Reading a nanobody series against a helical site on Fumarase D

The difficulty with this site on Fumarase D is that it is greasy and charged at once. Helices present aliphatic side chains and methionines, with acids and bases set among them, and the neighbouring loops add arginines and polar groups. A binder has to bury nonpolar surface without stranding a charge, and put its own charges beside the right partners.

Target, Fumarase D: MGNRTKEDELYREMCRVVGKVVLEMRDLGQEPKHIVIAGVLRTALANKRIQRSELEKQAMETVINALVK

Starting binder, a nanobody: QVQLQESGGGLVQAGDSLRLSCTTSGSFLLISAMGWFRQAPGEEREFGASINDDGNTNYADSVKGRFTISRDNAKNTVYLQMNSLKAEDTAVYYCAAGPEGDLTSPSKGRYWGQGTQVTVSS

Co-folded model of the target and the binder:
């Protein structure tokens, strides 16, 4: 129950993050190439003024790792 | 799509203070600055104040010392505190967000609010 529930929550958060970045990139006229998505997420994680949940941080890190491999 | 919503506009007397708020419908991943622009009737939209992700602020000379921009990231809200208001501050005030950290011209704004009217009577 717990581990599978946490994995499901992480997967949903990863999907939310990917969808959000892709739609923002479209709004700004940028192509959502995987390396650009990873770069945007790295920059957003480095921004210490933005408060993020641990789940969101973990999702962002996991997406970055998935996209650059 | 993320939306910007201004509030806090109104009719005030010269010398009064007013605080504008701009709330986003969510956080941005690609936006580096938010700010306020204003447009008087028959004029072009002009820069007022901006704040970026590093916390750096910029002000137009006409408002420097009287206006203060600030941000509450937990509330996804940017504020414009306007003190010592003058008749020439009368305008529609627009919230903007953009990908560049120096949001000091209208061409750098990519998301815009609908505007809130500020009217300062003498």
């Amino acid at each position: 129950m717990g581990n599978r529930t946490k994995e499901d929550e992480l997967y949903r958060e990863m999907c939310r993050v990917v969808g959000k970045v892709v739609l923002e990139m479209r709004d700004l006229g940028q192509e959502p190439k995987h390396i650009v998505i990873a770069g945007v997420l790295r920059t957003a994680l480095a921004n210490k003024r933005i408060q993020r949940s641990e789940l969101e941080k973990q999702a962002m890190e996991t997406v970055i790792n998935a996209l650059v491999k | 799509q993320v939306q910007l919503q201004e509030s806090g506009g109104g009719l005030v007397q010269a010398g009064d203070s007013l605080r504008l708020s701009c709330t986003t419908s969510g956080s941005f991943l690609l936006i580096s600055a938010m700010g306020w622009f204003r447009q008087a009737p028959g004029e072009e939209r002009e820069f007022g104040a901006s704040i970026n992700d590093d916390g750096n602020t910029n002000y137009a000379d006409s408002v420097k010392g009287r206006f203060t921009i600030s941000r509450d990231n937990a509330k996804n809200t940017v504020y414009l505190q306007m003190n010592s208001l003058k008749a020439e501050d009368t305008a529609v005030y627009y919230c903007a967000a953009g990908p560049e950290g120096d949001l000091t011209s209208p061409s750098k704004g990519r998301y815009w609010g609908q505007g809130t009217q500020v009217t300062v009577s003498s």

Numbering is sequential along each chain. Structures and outcomes alike were computed by a structure prediction model, not measured, and may not reflect real binding.

In the starting model, the first loop (CDR1) lay along the helices. Leu29 of the binder packed on Lys20, Val21 and Leu41 of the target, while Leu30 sat among target Glu24, Met25, Leu28 and Val40. In CDR2, Asp53 hydrogen-bonded to target Asn47. In CDR3, Pro99, Arg110 and Tyr111 met the target around Leu28 and Asp27. Each design below was built on the current lead, which at first was this starting binder.

The first design combined Ser27→Ala, Leu30→Asn, Asp54→Gly and Gly55→Asp. Ser27 had hydrogen-bonded to target Lys20, Leu30 filled the nonpolar pocket just described, and residues 54 and 55 only grazed target Arg49. It was through these four replacements together that the binder was modified, and its predicted affinity for the target fell. The lead stayed as it was. The model gave no trustworthy placement for the new side chains; one likely factor is polar Asn30 replacing a greasy residue in a greasy pocket.

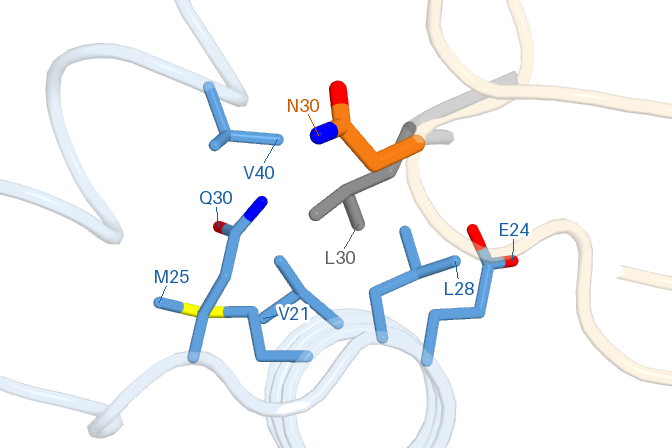
Leu30→Asn laid onto the earlier pose, with the old side chain gray, the new one orange and target residues including Glu24, Met25, Leu28 and Val40 blue. Dashes in these pictures mark polar contacts in a single prediction; the text goes by what most predictions agree on, which may be fewer bonds.

Next came a single replacement in CDR1, Ile31→Trp. Ile31 had made only slight contact with target Leu28. Predicted binding to the target after Ile31→Trp: reduced, tentatively. The lead was kept. The interface was not modelled with confidence, so the contacts don't explain the loss, though the much larger tryptophan may simply have been hard to fit.

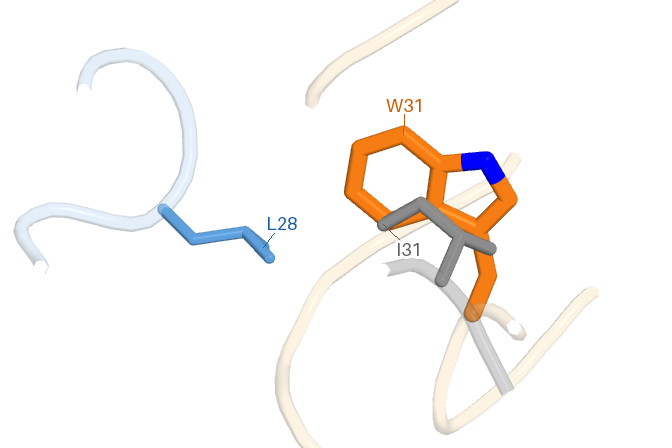
Ile31→Trp beside target Leu28.

The following design paired Phe28→Arg with Ser32→Asn, both in CDR1. Phe28 had packed on target Glu24, and Ser32 had no steady partner. Now, when it came to this pair, predicted binding to the target got worse, and neither replacement was carried forward. An arginine near Glu24 sounds reasonable on charge alone, but the model did not place it reliably, and no contact accounts for the result.

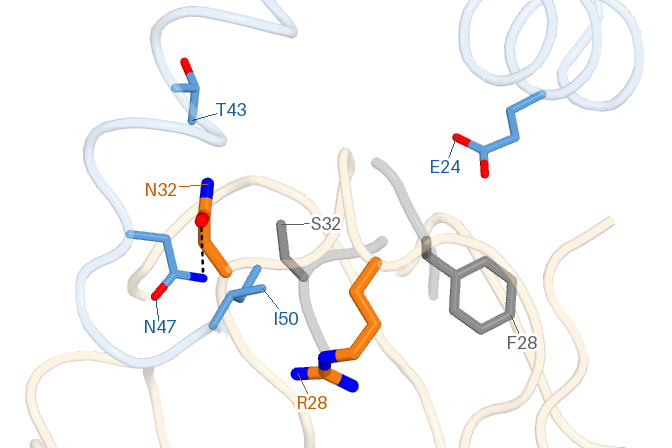
Phe28→Arg and Ser32→Asn near target Glu24, Thr43, Asn47 and Ile50.

The same two replacements then returned with two more: Phe28→Arg, Leu29→Tyr, Ser32→Asn and Lys108→Arg. Leu29 had packed on target Lys20, Val21 and Leu41, and Lys108 in CDR3 had touched nothing steadily. The complex formed by the target and the binder bearing all four was predicted to be likely tighter than with the current lead, so this became the new lead. Arg28 now formed a salt bridge with target Glu56, despite lying close to the like-charged Arg52. Tyr29 packed on a wider patch, from Val17 and Val21 to Leu41 and Met60, and also hydrogen-bonded to Glu56. Ser27 lost its bonds to Lys20. Since Arg28 and Asn32 had not helped by themselves, Tyr29 is the likelier contributor, its ring suiting the greasy patch and its hydroxyl the acid, but Arg108 changed too and the credit can't be separated.

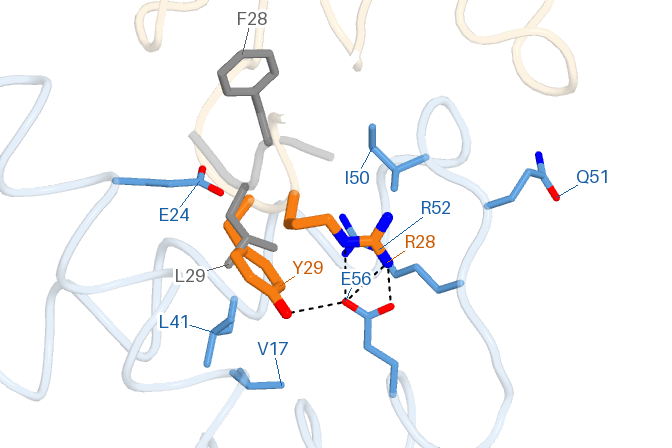
Leu29→Tyr and Phe28→Arg with target Val17, Glu24, Leu41, Ile50, Gln51, Arg52 and Glu56.

On that lead, another design brought in Arg28→Lys, Leu30→Lys, Met34→Leu and Pro99→Ala. Arg28 held the salt bridge to target Glu56, Leu30 still filled its pocket, Met34 had no steady contact and Pro99 packed on target Leu28. In this variant, the binder's predicted hold on the target was far weaker, and the lead was unchanged. No dependable interface came out of the model. Burying a charged lysine at position 30, among Met25, Leu28 and Val40, is a plausible cause.

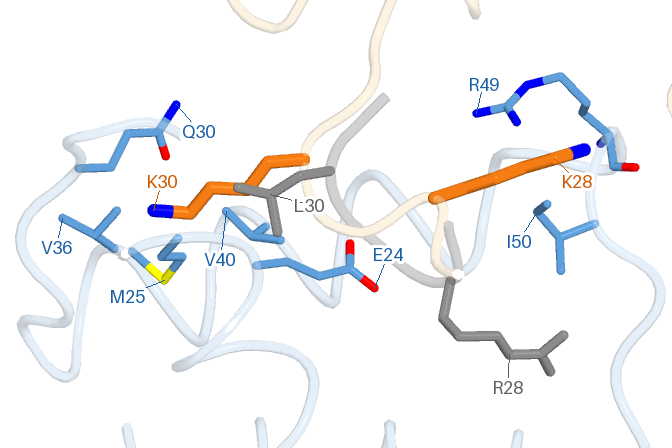
Leu30→Lys and Arg28→Lys laid onto the earlier pose, near target residues including Glu24, Met25, Val40 and Arg49.

Another set joined Arg28→Lys, Tyr29→Trp, Ile31→Leu and Tyr111→Phe. Tyr29 was packing broadly and bonding to target Glu56, Ile31 made a backbone hydrogen bond to target Arg49, and Tyr111 packed on target Leu28. Relative to the current lead, this combination seemed, in the prediction, to strongly disfavor complex formation with the target, and it was dropped. The new side chains could not be placed with confidence. Tryptophan is aromatic but larger and lacks tyrosine's hydroxyl, which may matter beside Glu56, though four changes came together.

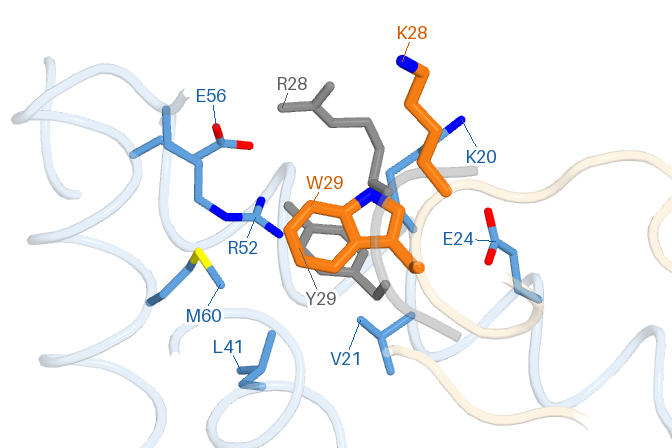
Tyr29→Trp and Arg28→Lys near target Lys20, Val21, Glu24, Leu41, Arg52, Glu56 and Met60.

Then a single replacement, Asp53→Glu in CDR2. Asp53 hydrogen-bonded to target Asn47 and formed a salt bridge with target Arg49. It was through Asp53→Glu that the binder was modified, and its predicted affinity for the target fell, so Asp53 stayed. The charge is the same and only the length differs, which suggests that the longer side chain fits less well between Asn47 and Arg49. The model offered no clear pose to confirm that.

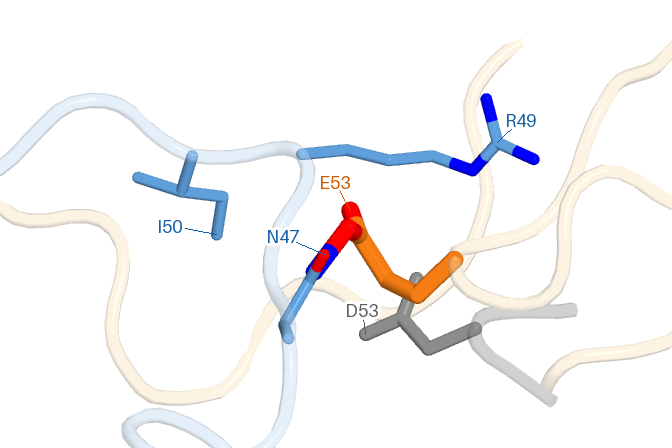
Asp53→Glu beside target Asn47, Arg49 and Ile50.

The next design changed two neighbours, Tyr29→Arg and Leu30→Phe. Both were central to the lead: Tyr29 on its broad patch and at target Glu56, Leu30 in the pocket by target Met25 and Leu28. Predicted binding to the target after this pair: greatly reduced, tentatively. Neither was kept. With no confident pose to inspect, the likeliest reading is that arginine gave up aromatic packing on a largely nonpolar patch; phenylalanine's extra bulk may also have hurt.

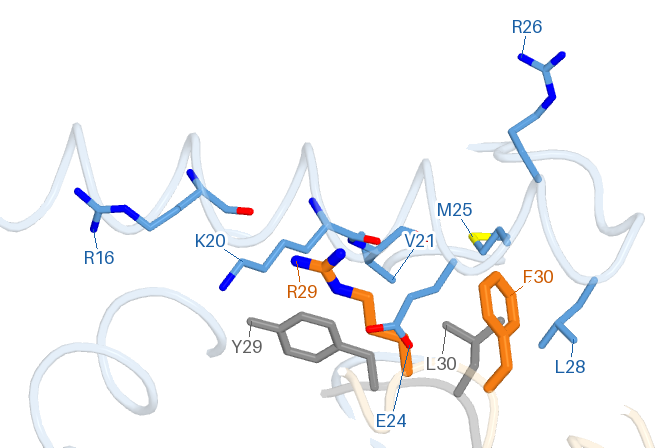
Tyr29→Arg and Leu30→Phe laid onto the earlier pose, near target residues including Lys20, Val21, Glu24, Met25 and Leu28.

Leu30→Arg followed, together with Tyr111→Phe. Leu30 had the same pocket contacts as before, and Tyr111 packed on target Leu28. Now, when it came to this pair, predicted binding to the target got much worse, and the lead stood. The model again failed to settle the interface. A charged arginine is a poor match for the pocket that leucine filled, although Phe111 can't be ruled out as a contributor.

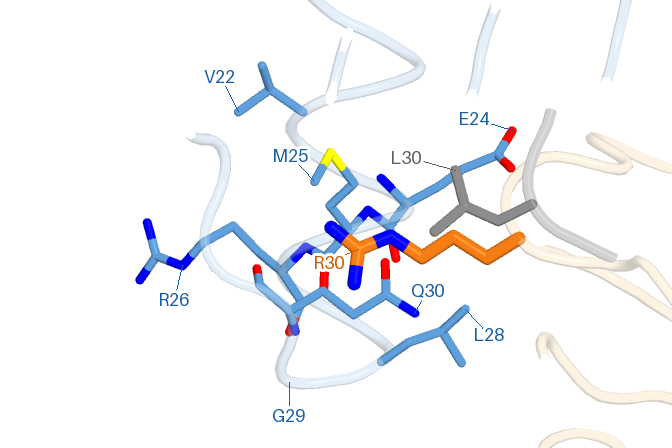
Leu30→Arg laid onto the earlier pose, near target residues including Glu24, Met25, Leu28 and Gln30.

Position 111 was then changed alone, Tyr111→Ala, removing the ring that packed on target Leu28. The complex formed by the target and the binder bearing Tyr111→Ala was predicted to be likely much tighter than with the current lead, and Ala111 was carried forward. Ala111 still packed on Leu28, while the binder's Val2 gained packing on target Glu24 and Asp27 and a backbone hydrogen bond to Asp27. Arg110 lost its packing on Leu28. The smaller side chain may have made room for Val2, but these contacts hardly explain so large a gain.

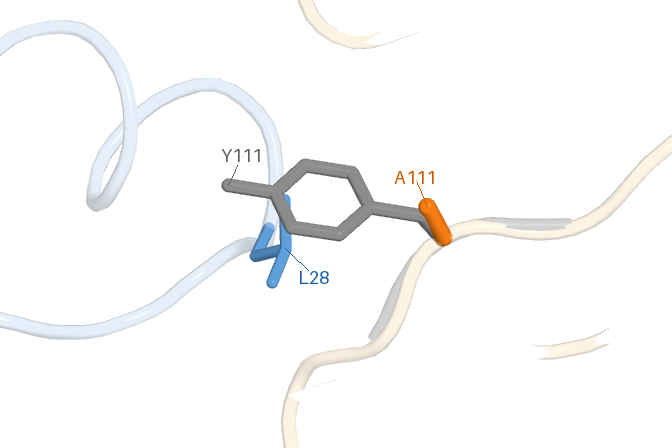
Tyr111→Ala at target Leu28, with the old binder laid onto the new pose.

Next door, Arg110→Val was tried alone. Arg110 now only brushed target Leu28. In the Arg110→Val variant, the binder's predicted hold on the target was weaker, so Arg110 remained. Val110 did pack on Leu28 and Gln30, as a nonpolar residue might, but Val2 lost its packing on Glu24 and Asp27, and Gly26 lost a backbone hydrogen bond to Lys20. The local gain was perhaps outweighed by those losses.

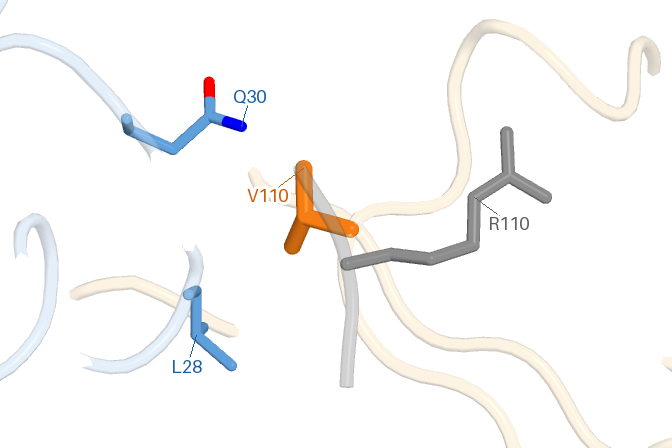
Arg110→Val beside target Leu28 and Gln30.

Leu30→His came next, again alone. Leu30 was still packing on target Glu24, Met25, Leu28 and Val40, with its backbone bonded to Glu24. Relative to the current lead, Leu30→His seemed, in the prediction, to strongly disfavor complex formation with the target, and leucine was retained. No firm pose emerged. Here nothing else had changed, so the loss belongs to this position, probably because histidine is too polar for the pocket.

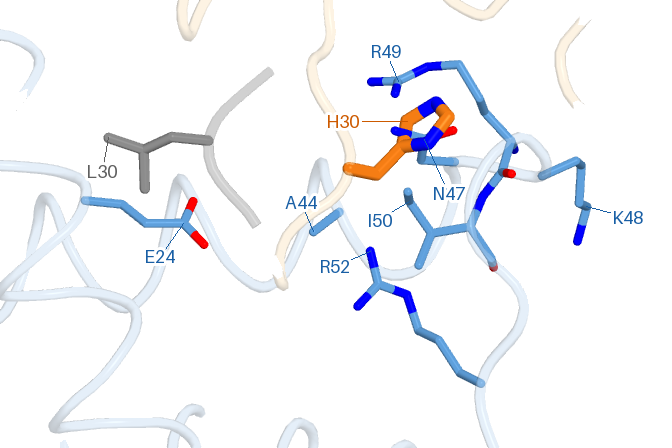
Leu30→His laid onto the earlier pose, near target residues including Glu24, Ala44, Asn47 and Arg49.

The next design paired Pro106→Gly with Ala111→Tyr, restoring the original tyrosine. Pro106 had no steady contact, and Ala111 packed on target Leu28. It was through this pair that the binder was modified, and its predicted affinity for the target rose; both were carried forward. Tyr111 packed on Asp27 and Leu28 and hydrogen-bonded to Asp27, and Pro99 regained its packing on Leu28, while Val2 lost its contacts. Glycine is more flexible than proline, so it may have let the loop present the tyrosine better, but the two changes were never separated.

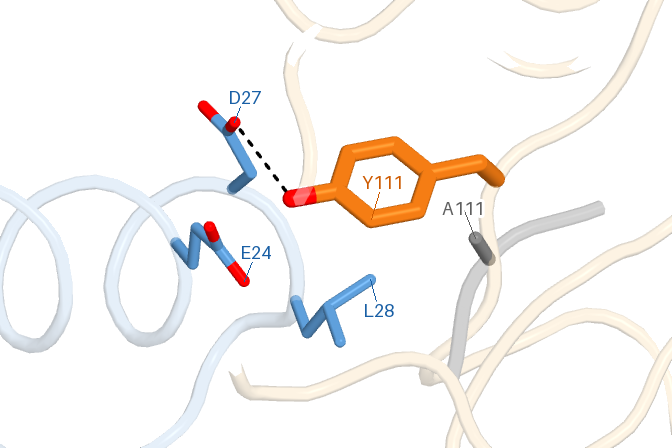
Ala111→Tyr with target Glu24, Asp27 and Leu28.

Three CDR3 replacements followed: Gly101→Lys, Thr104→Ser and Arg110→Val. Gly101 and Thr104 had no steady contacts, and Arg110 only brushed target Leu28. Predicted binding to the target after these three: improved, tentatively. All were kept. Lys101 just reached target Thr43, Ser104 touched nothing steadily and Val110 stayed at the edge of Leu28, so the contacts don't explain the gain. Val110 had fallen short alone when residue 111 was alanine, so its value may depend on its surroundings.

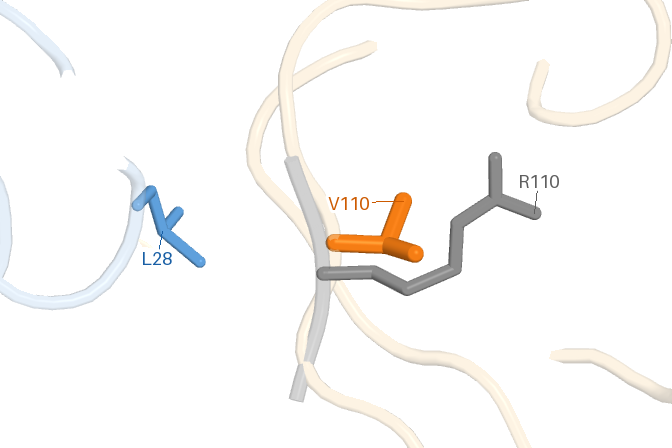
Arg110→Val beside target Leu28.

Another design joined Tyr29→Glu, Asp53→Glu, Pro99→Met and Gly109→Arg. Tyr29 and Asp53 held their usual contacts, Pro99 packed on target Leu28, and Gly109 lay near it. Now, when it came to these four, predicted binding to the target got much worse, and none was kept. The interface was not resolved with confidence. Glu29 would bring a negative charge towards target Glu24 and Glu56, a likely source of repulsion, and Glu53 had already done poorly alone.

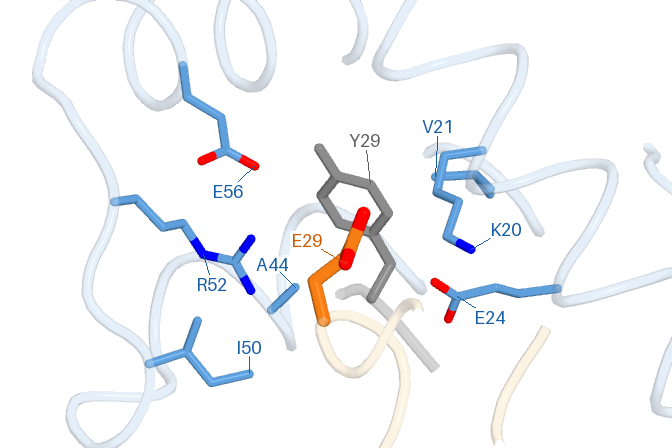
Tyr29→Glu laid onto the earlier pose, near target residues including Lys20, Val21, Glu24, Arg52 and Glu56.

Tyr29→Phe was then combined with Asn32→Ser, Arg108→Lys and Val110→Arg. Tyr29 packed broadly and bonded to target Glu56; the others had only glancing contacts, Asn32 with target Thr43 and Asn47, Arg108 with Gln30, and Val110 with Leu28. The complex formed by the target and the binder bearing these four was predicted to be likely looser than with the current lead, which was retained. Phe29 kept the packing but lost the hydrogen bond to Glu56, as expected without the hydroxyl. That may explain part of the drop, though the other three changes could have contributed.

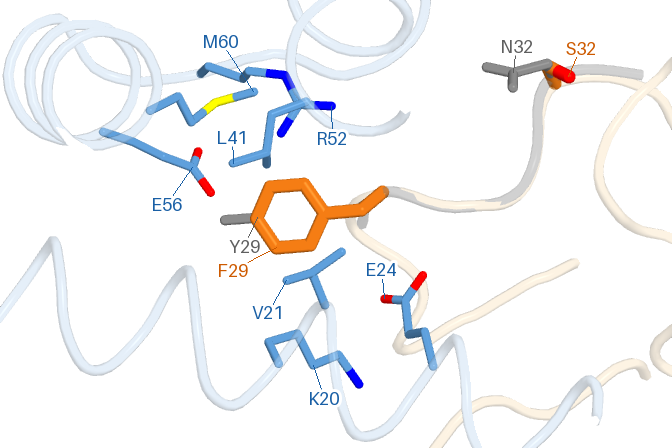
Tyr29→Phe and Asn32→Ser near target Lys20, Val21, Glu24, Leu41, Arg52, Glu56 and Met60.

The best design overall was therefore the one with Lys101, Ser104 and Val110 added, predicted to bind far better than the starting binder.

Final binder: QVQLQESGGGLVQAGDSLRLSCTTSGSRYLINAMGWFRQAPGEEREFGASINDDGNTNYADSVKGRFTISRDNAKNTVYLQMNSLKAEDTAVYYCAAGPEKDLSSGSRGVYWGQGTQVTVSS

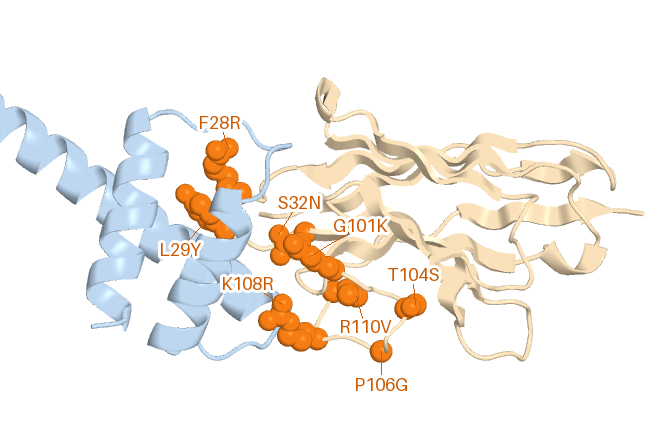
The whole final complex, target pale blue and binder pale orange, with side chains that differ from the start as orange spheres.

What do the predictions favor here? Above all, a nonpolar leucine at position 30, facing target Met25, Leu28 and Val40. Histidine alone did great harm there, and asparagine, lysine, arginine and phenylalanine all sat in losing combinations. At position 29, they favor an aromatic ring with a hydroxyl, packing around Val17, Val21, Leu41 and Met60 while bonding to Glu56. Tryptophan, phenylalanine, arginine and glutamate all appeared in weaker designs, though never alone. Arg28 suits Glu56, but it paid off only in company with Tyr29 and Arg108; lysine there featured only in losing sets.

At position 53, a short acid is favored for Asn47 and Arg49, since the longer glutamate lost by itself. Tryptophan at 31 is best avoided. Pro99 is worth keeping against Leu28, with less certainty, because alanine and methionine were tried only in combinations. Positions 110 and 111 depend on context: Ala111 helped at one stage and Tyr111 with Gly106 at a later one, while Val110 lost alone and then joined a winning set. Those two are best tested together with the rest of CDR3.